Side-chain preferences of a nanobody directed at an FeS assembly SUF system protein

A tyrosine near the start of a β-strand marked the site studied on the FeS assembly SUF system protein from Chitinophagaceae, offering a binder both an aromatic ring and backbone hydrogen bonds. All structures and outcomes described here were computed, and none was measured.

The target sequence was: MIIEPQIIDALKTVYDPEIPVNIYDLGLIYSVQISGDVVQLVMTLTTATCPAAAFIPELVQTAVRGVPGVQDVQVHVTYEPRWNKSMMSGEARSILGYAL

The starting binder, a 126-residue nanobody, was: EVQLVESGGGLVQPGGSLRLSCAASGRTLSTAFMAWYRQAPGKGRELVAGILSSGRTAYADSVKGRFTISRDNAKNTLYLQMNSLRPEDTAVYYCAALLFPEDPAARRLGIGPYYWGQGTLVTVSS

Co-folded model of the target and the binder:
Amino acid sequence: MIIEPQIIDALKTVYDPEIPVNIYDLGLIYSVQISGDVVQLVMTLTTATCPAAAFIPELVQTAVRGVPGVQDVQVHVTYEPRWNKSMMSGEARSILGYAL
Amino acid sequence: EVQLVESGGGLVQPGGSLRLSCAASGRTLSTAFMAWYRQAPGKGRELVAGILSSGRTAYADSVKGRFTISRDNAKNTLYLQMNSLRPEDTAVYYCAALLFPEDPAARRLGIGPYYWGQGTLVTVSS
């Protein structure tokens, strides 16, 4: 049986290659859907320009597939709504030096 | 199937308040990004406020400090509290949910949100 906290913990192991904060705390995960043994994720990417950022969805897929009970992981990338700084956790904003 | 039904729109004087509700049915949306968008006459639809699966919120600059988005997971309902309303807030307000798209073409295009309510009209006029 898949539980949401295990999915979140897995997502917190994934980093944007140019940003020293995991993608969940960055606010890049918009939606998490668990349907039986399948996890469906909707996420975005920052406008960071690195071609390696295109691999983040595969890193997410791999990390979440490692959670016990997960048979399949489907990741959808969207740019609407556009990401913005307020989507970050307070800790992420502090690490990156944004005003509170 | 997911359905979103907005309510709470109406006519209000400048400086007044309204609370919009969006009742969701068909599935629990507590882990979905949900948002309020608005569309003024002759303009495009714009994001007003959003709430992520984590509970973190985002607001358009024009509404910060005046509007508050919230979600009641027990009632599967999204809210928008609108205070200090101005004539420029006049628009049709839409509830939206960003769920994993069933349509492969929508997935390829990266366009969301994919589920919309019918909208509720807010008119701010003296």

Residues were numbered sequentially along each chain, without an antibody scheme. In the starting model, the target's Tyr30 and its strand neighbours met the binder's CDR1 and CDR3 loops. CDR2 lay against target Tyr24 and Met87, while CDR3 extended across target Val42 and His76. Each candidate carried binder mutations made on the incumbent, the best design so far, and was compared with it.

Leu52→Ile, in CDR2, came out ahead in the prediction. Isoleucine kept leucine's contacts with target Gly27 and Met87 and added Tyr30, suggesting that branching nearer the backbone suited this largely nonpolar patch. Binder Ser53 also gained contact with target Ser31, while binder Ala58 left Met87. This candidate became the incumbent.

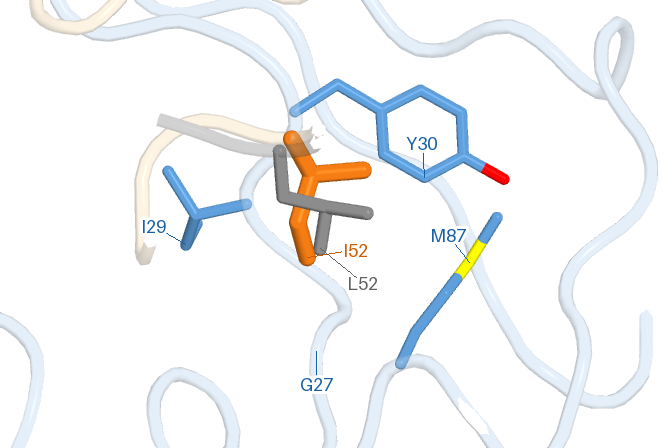
Leu52→Ile is shown with the old side chain in gray, the new one in orange, and target Gly27, Ile29, Tyr30 and Met87 in blue. These views use one predicted model apiece and draw its polar contacts as dashes; a bond that most other predictions lack is treated as absent in the text.

Arg27→Lys and Phe33→Pro in CDR1, with Arg107→Leu in CDR3, ranked far worse, and no reliable complex was modelled. The arginines had grazed target Gln33 and rested on His76, respectively. Binder Phe33 had covered target Tyr30 and Pro81 while its backbone bonded to Tyr30 and Ser31. Proline could have disrupted that pairing, although its effect was not isolated.

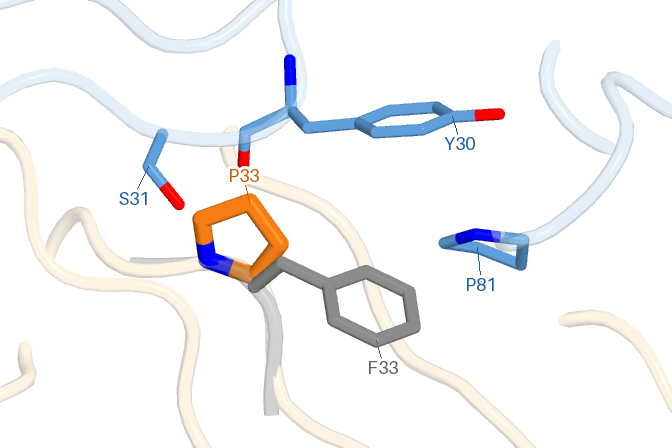
Phe33→Pro is laid onto the earlier pose beside target Tyr30, Ser31 and Pro81.

Arg56→Tyr, in CDR2, scored below the incumbent. Both side chains lay along target Met87, Met88 and Ser89. Elsewhere, binder Ala58 regained target Met87 and binder Arg107 lost target His76, an exchange that did not clearly explain the decline.

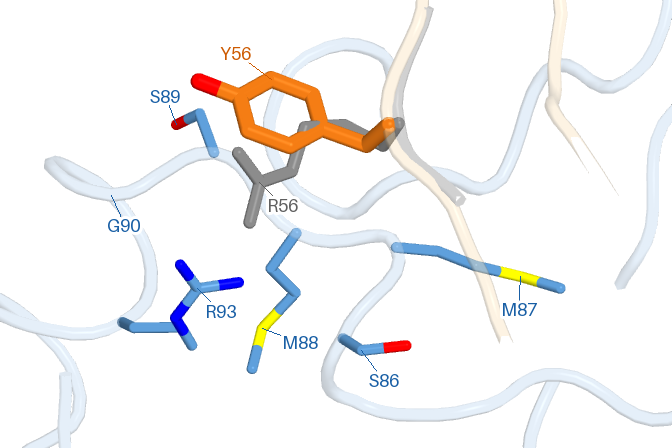
Arg56→Tyr is shown near target Met87, Met88, Ser89 and Arg93.

Ser53→Leu, also in CDR2, was predicted to be very harmful. Serine had hydrogen-bonded to the backbone of target Ile29, paired its own backbone with Tyr30 and touched Ser31. With leucine the binder could not be placed confidently, perhaps because a bulky side chain without a hydroxyl fitted poorly so close to the target's main chain.

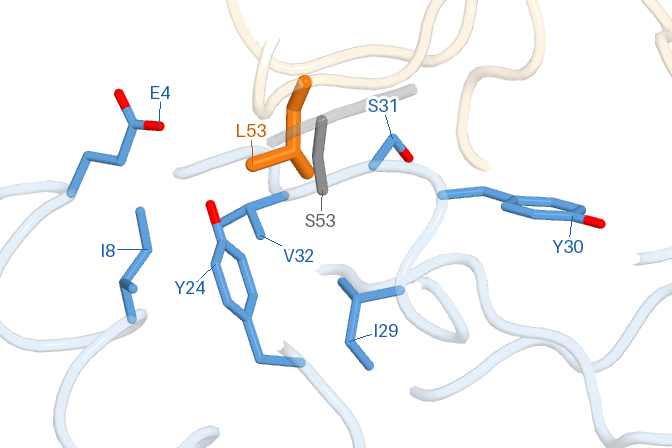
Ser53→Leu is shown among target residues including Tyr24, Ile29, Tyr30 and Ser31.

A candidate combining Phe33→Trp in CDR1 with Ala106→Thr and Gly112→Ala in CDR3 was predicted to bind much more tightly. The larger tryptophan ring preserved phenylalanine's contacts and also reached target Met87. Where glycine had only brushed target Thr78, Ala112 rested on His76 and hydrogen-bonded to it through the backbone. Thr106 made no lasting contact, and binder Pro101 and Arg107 left His76. Broader packing or a less flexible CDR3 may have helped, but no single mutation could be credited. All three passed into the new incumbent.

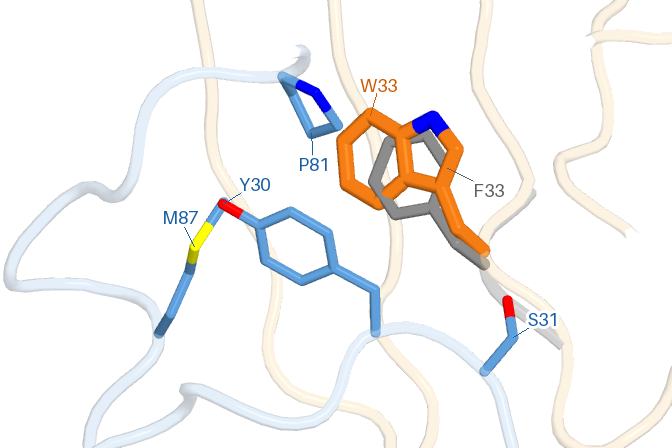
Phe33→Trp is shown with target Tyr30, Ser31, Pro81 and Met87.

Phe100→Asp, in CDR3, fell far behind and gave no dependable pose. The phenylalanine had spanned the target's strands, touching Gln33, Gln40, Leu41, Val42, Gln74 and His76. A short, charged aspartate presumably could not cover that surface and would be costly to bury.

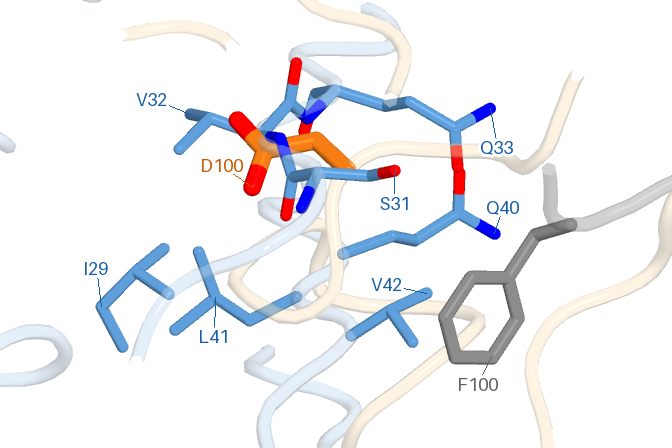
Phe100→Asp is laid onto the earlier pose near target Gln33, Gln40, Leu41 and Val42.

Ile52→Val ranked far worse. Isoleucine had bridged target Gly27, Tyr30 and Met87, whereas valine yielded no convincing complex. Since leucine had also supported a pose, the position appeared to need more reach than valine offered.

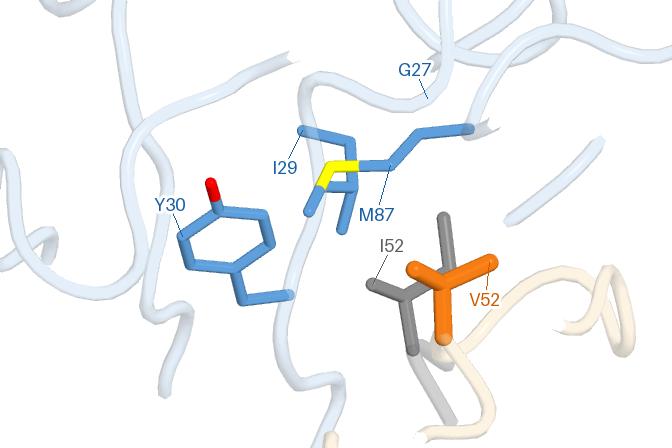
Ile52→Val is shown with target Gly27, Ile29, Tyr30 and Met87.

Arg108→Asn, in CDR3, scored far below the incumbent. Arginine had only skimmed target Gln74, and asparagine had no steady partner. Packing shifted elsewhere, with binder Phe100 trading target Gln33 for Val75, but the contacts did not account for so large a loss.

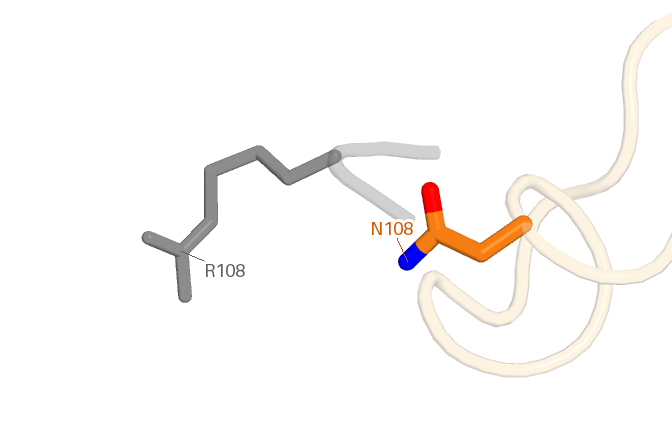
Arg108→Asn is shown with the old binder laid onto the new pose and no target residue close enough to draw.

With Ser54→Tyr in CDR2, the nanobody was predicted to bind much more weakly. Either residue touched Tyr24 on a target helix, but binder Ile52 now lost target Gly27 and Met87, and binder Ser53 lost its hydrogen bond to target Ile29. The large ring seemed to displace its neighbours in the loop.

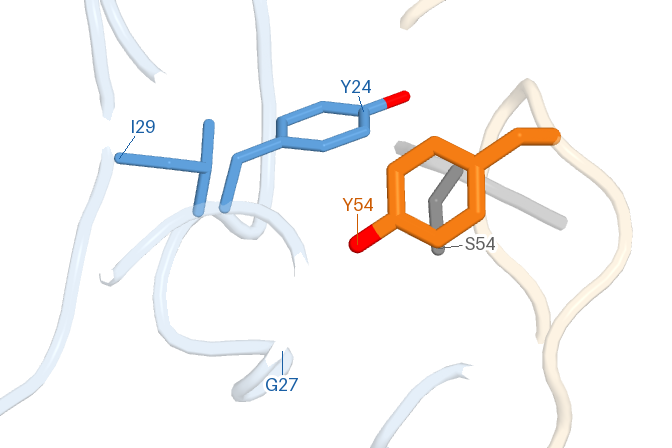
Ser54→Tyr is shown with target Tyr24, Gly27 and Ile29.

Trp33→Met was predicted to be harmless, ranking about level with the incumbent. Methionine retained the backbone hydrogen bonds and the packing against target Tyr30 and Pro81, though it did not reach Met87. Neither that contact nor an aromatic ring therefore seemed essential. The incumbent kept tryptophan.

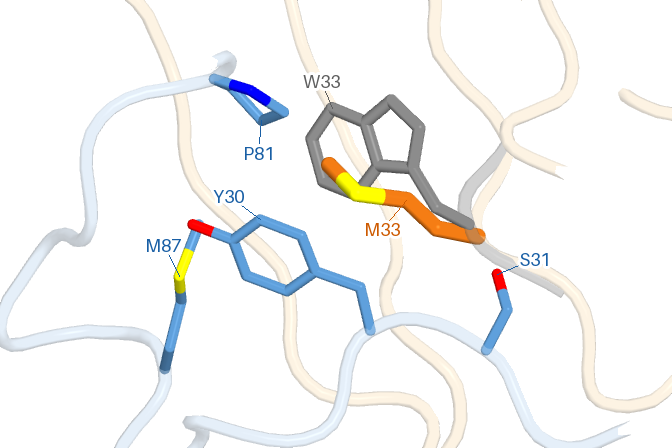
Trp33→Met is shown with target Tyr30, Ser31, Pro81 and Met87.

Trp33→Asn came out far behind, with no trustworthy placement of the binder. Asparagine was probably too short and polar to replace tryptophan against the nonpolar surfaces of target Tyr30 and Pro81.

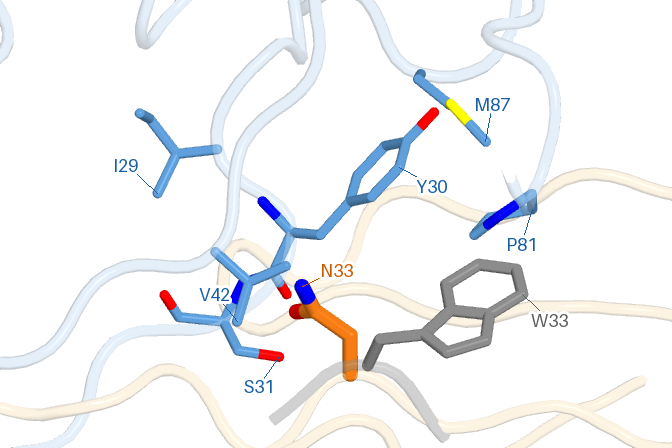
Trp33→Asn is laid onto the earlier pose near target Tyr30, Ser31, Pro81 and Met87.

Phe100→Pro was predicted to be severely harmful, and the binding mode became uncertain. Phenylalanine had supplied broad packing and a backbone hydrogen bond to target Gln33. Proline, like aspartate, lacked its reach, and may also have bent CDR3 unfavorably.

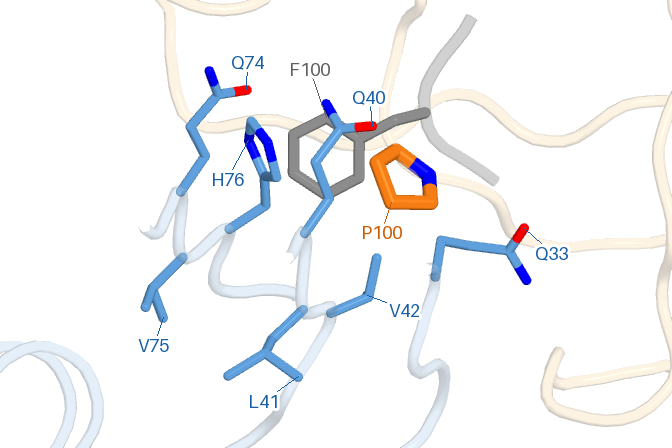
Phe100→Pro is shown near target Gln33, Gln40, Val42, Gln74 and His76.

Ser54→Thr in CDR2, together with Arg108→His and Tyr114→Phe in CDR3, ranked far worse and produced no reliable pose. Binder Tyr114 had lain against target Glu80 and hydrogen-bonded to its backbone, so losing the hydroxyl may have mattered. However, positions 54 and 108, beside target Tyr24 and Gln74, had each been sensitive alone, and the cause remained unresolved.

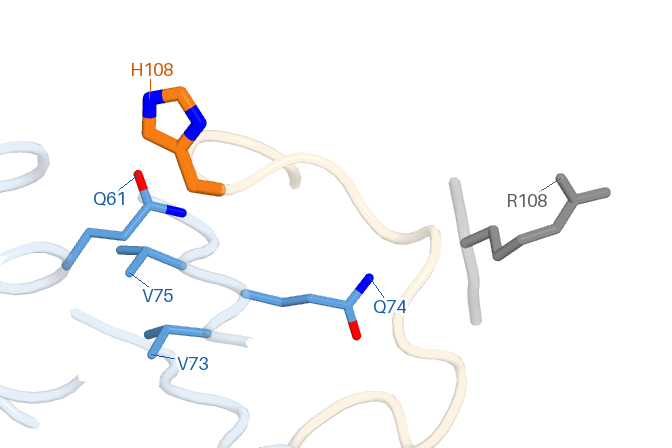
Arg108→His is laid onto the earlier pose with target Gln61, Val73, Gln74 and Val75.

Trp33→Ile scored far below the incumbent, leaving no well-defined complex. Given that methionine had been tolerated, hydrophobicity alone seemed insufficient. Isoleucine's branch next to the backbone may have hindered pairing with target Tyr30, or its shorter side chain may have missed Pro81.

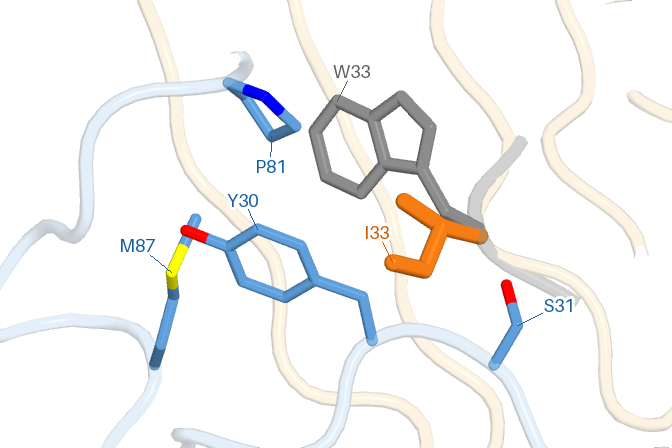
Trp33→Ile is laid onto the earlier pose with target Tyr30, Ser31, Pro81 and Met87.

Ala112→Pro was predicted to weaken binding greatly. Proline still touched target His76 and added Val42, but alanine's backbone hydrogen bond to His76 disappeared, as did that between binder Arg107 and target Gln74. Proline has no amide hydrogen and restricts the main chain, and the extra packing apparently did not compensate.

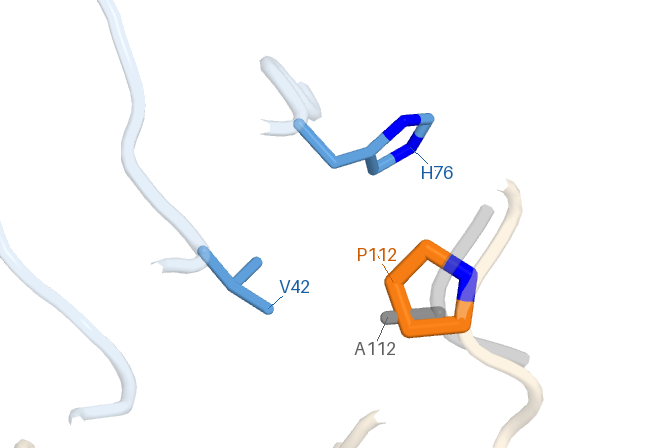
Ala112→Pro is shown with target Val42 and His76.

Leu99→Arg, in CDR3, came out far behind in the prediction. Leucine had leaned on target Gln33, whereas the arginine variant could not be positioned with confidence. A long, charged side chain may have been hard to accommodate where a compact nonpolar one had fitted.

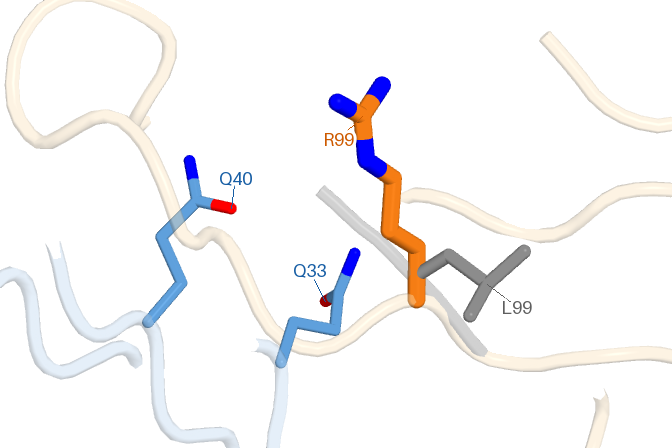
Leu99→Arg is laid onto the earlier pose with target Gln33 and Gln40.

Thr31→Ser in CDR1, Ser53→Leu in CDR2 and Tyr114→Ile in CDR3 together ranked far worse, without a credible pose. The original residues had hydrogen-bonded to the target backbone at Val32, at Ile29 and Tyr30, and at Glu80, respectively. Ser53→Leu alone had been enough for such a result, so the other two mutations could not be judged.

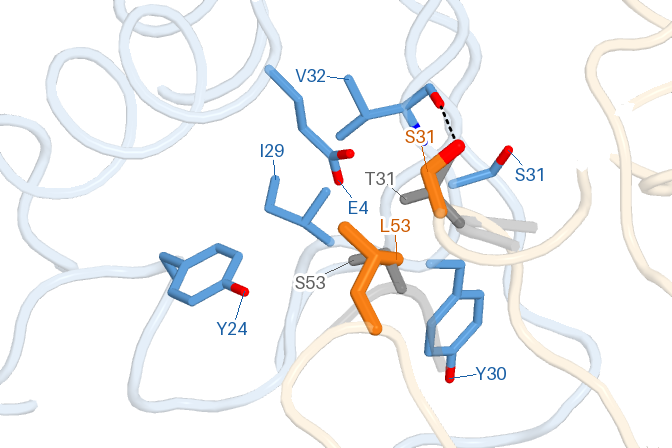
Ser53→Leu and Thr31→Ser are shown near target Tyr24, Ile29, Tyr30, Ser31 and Val32.

Leu99→Tyr scored far below the incumbent, and no secure pose replaced the one in which leucine met target Gln33. Tyrosine and arginine are both larger and more polar than leucine, so size or polarity offered a likelier common explanation than charge.

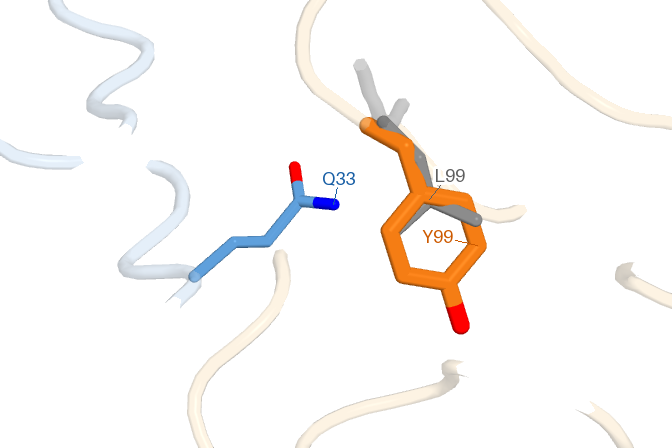
Leu99→Tyr is shown with target Gln33.

The best design overall carried Leu52→Ile, Phe33→Trp, Ala106→Thr and Gly112→Ala. It ranked far better than the starting nanobody, and its interface was predicted with confidence.

Its sequence was: EVQLVESGGGLVQPGGSLRLSCAASGRTLSTAWMAWYRQAPGKGRELVAGIISSGRTAYADSVKGRFTISRDNAKNTLYLQMNSLRPEDTAVYYCAALLFPEDPATRRLGIAPYYWGQGTLVTVSS

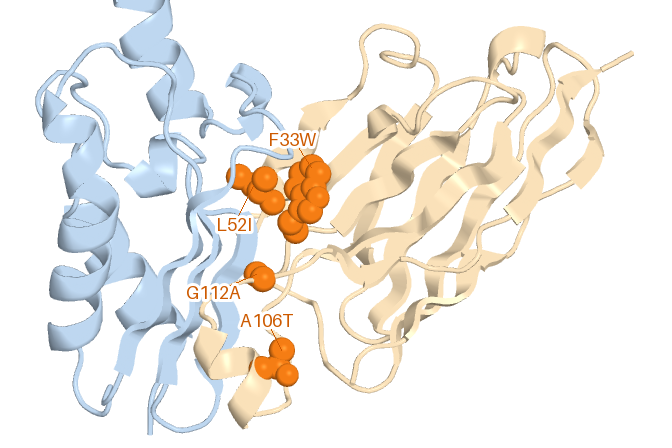
The whole final complex is shown with the target in pale blue, the binder in pale orange, and the side chains that differ from the start as orange spheres.

Taken together, the predictions favored a binder that hydrogen-bonded along the target from Ile29 to Gln33 and packed nonpolar side chains on either side. Against target Tyr30 and its surroundings, they favored tryptophan or methionine at binder position 33, and isoleucine over leucine at 52. Across the target's strands they favored binder Leu99 and the broad ring of Phe100. Serine was preferred at binder positions 53 and 54 and arginine at 56 and 108, the arginines for reasons the contacts left unclear. Binder Thr31, Ala112 and Tyr114 supplied further hydrogen bonds in the best model.

The predictions disfavored asparagine or isoleucine at binder position 33, a shorter side chain at 52, added bulk at 53, 54 or 99, and aspartate at 100. They also disfavored proline at 100 and 112, where the binder's backbone hydrogen-bonded to the target.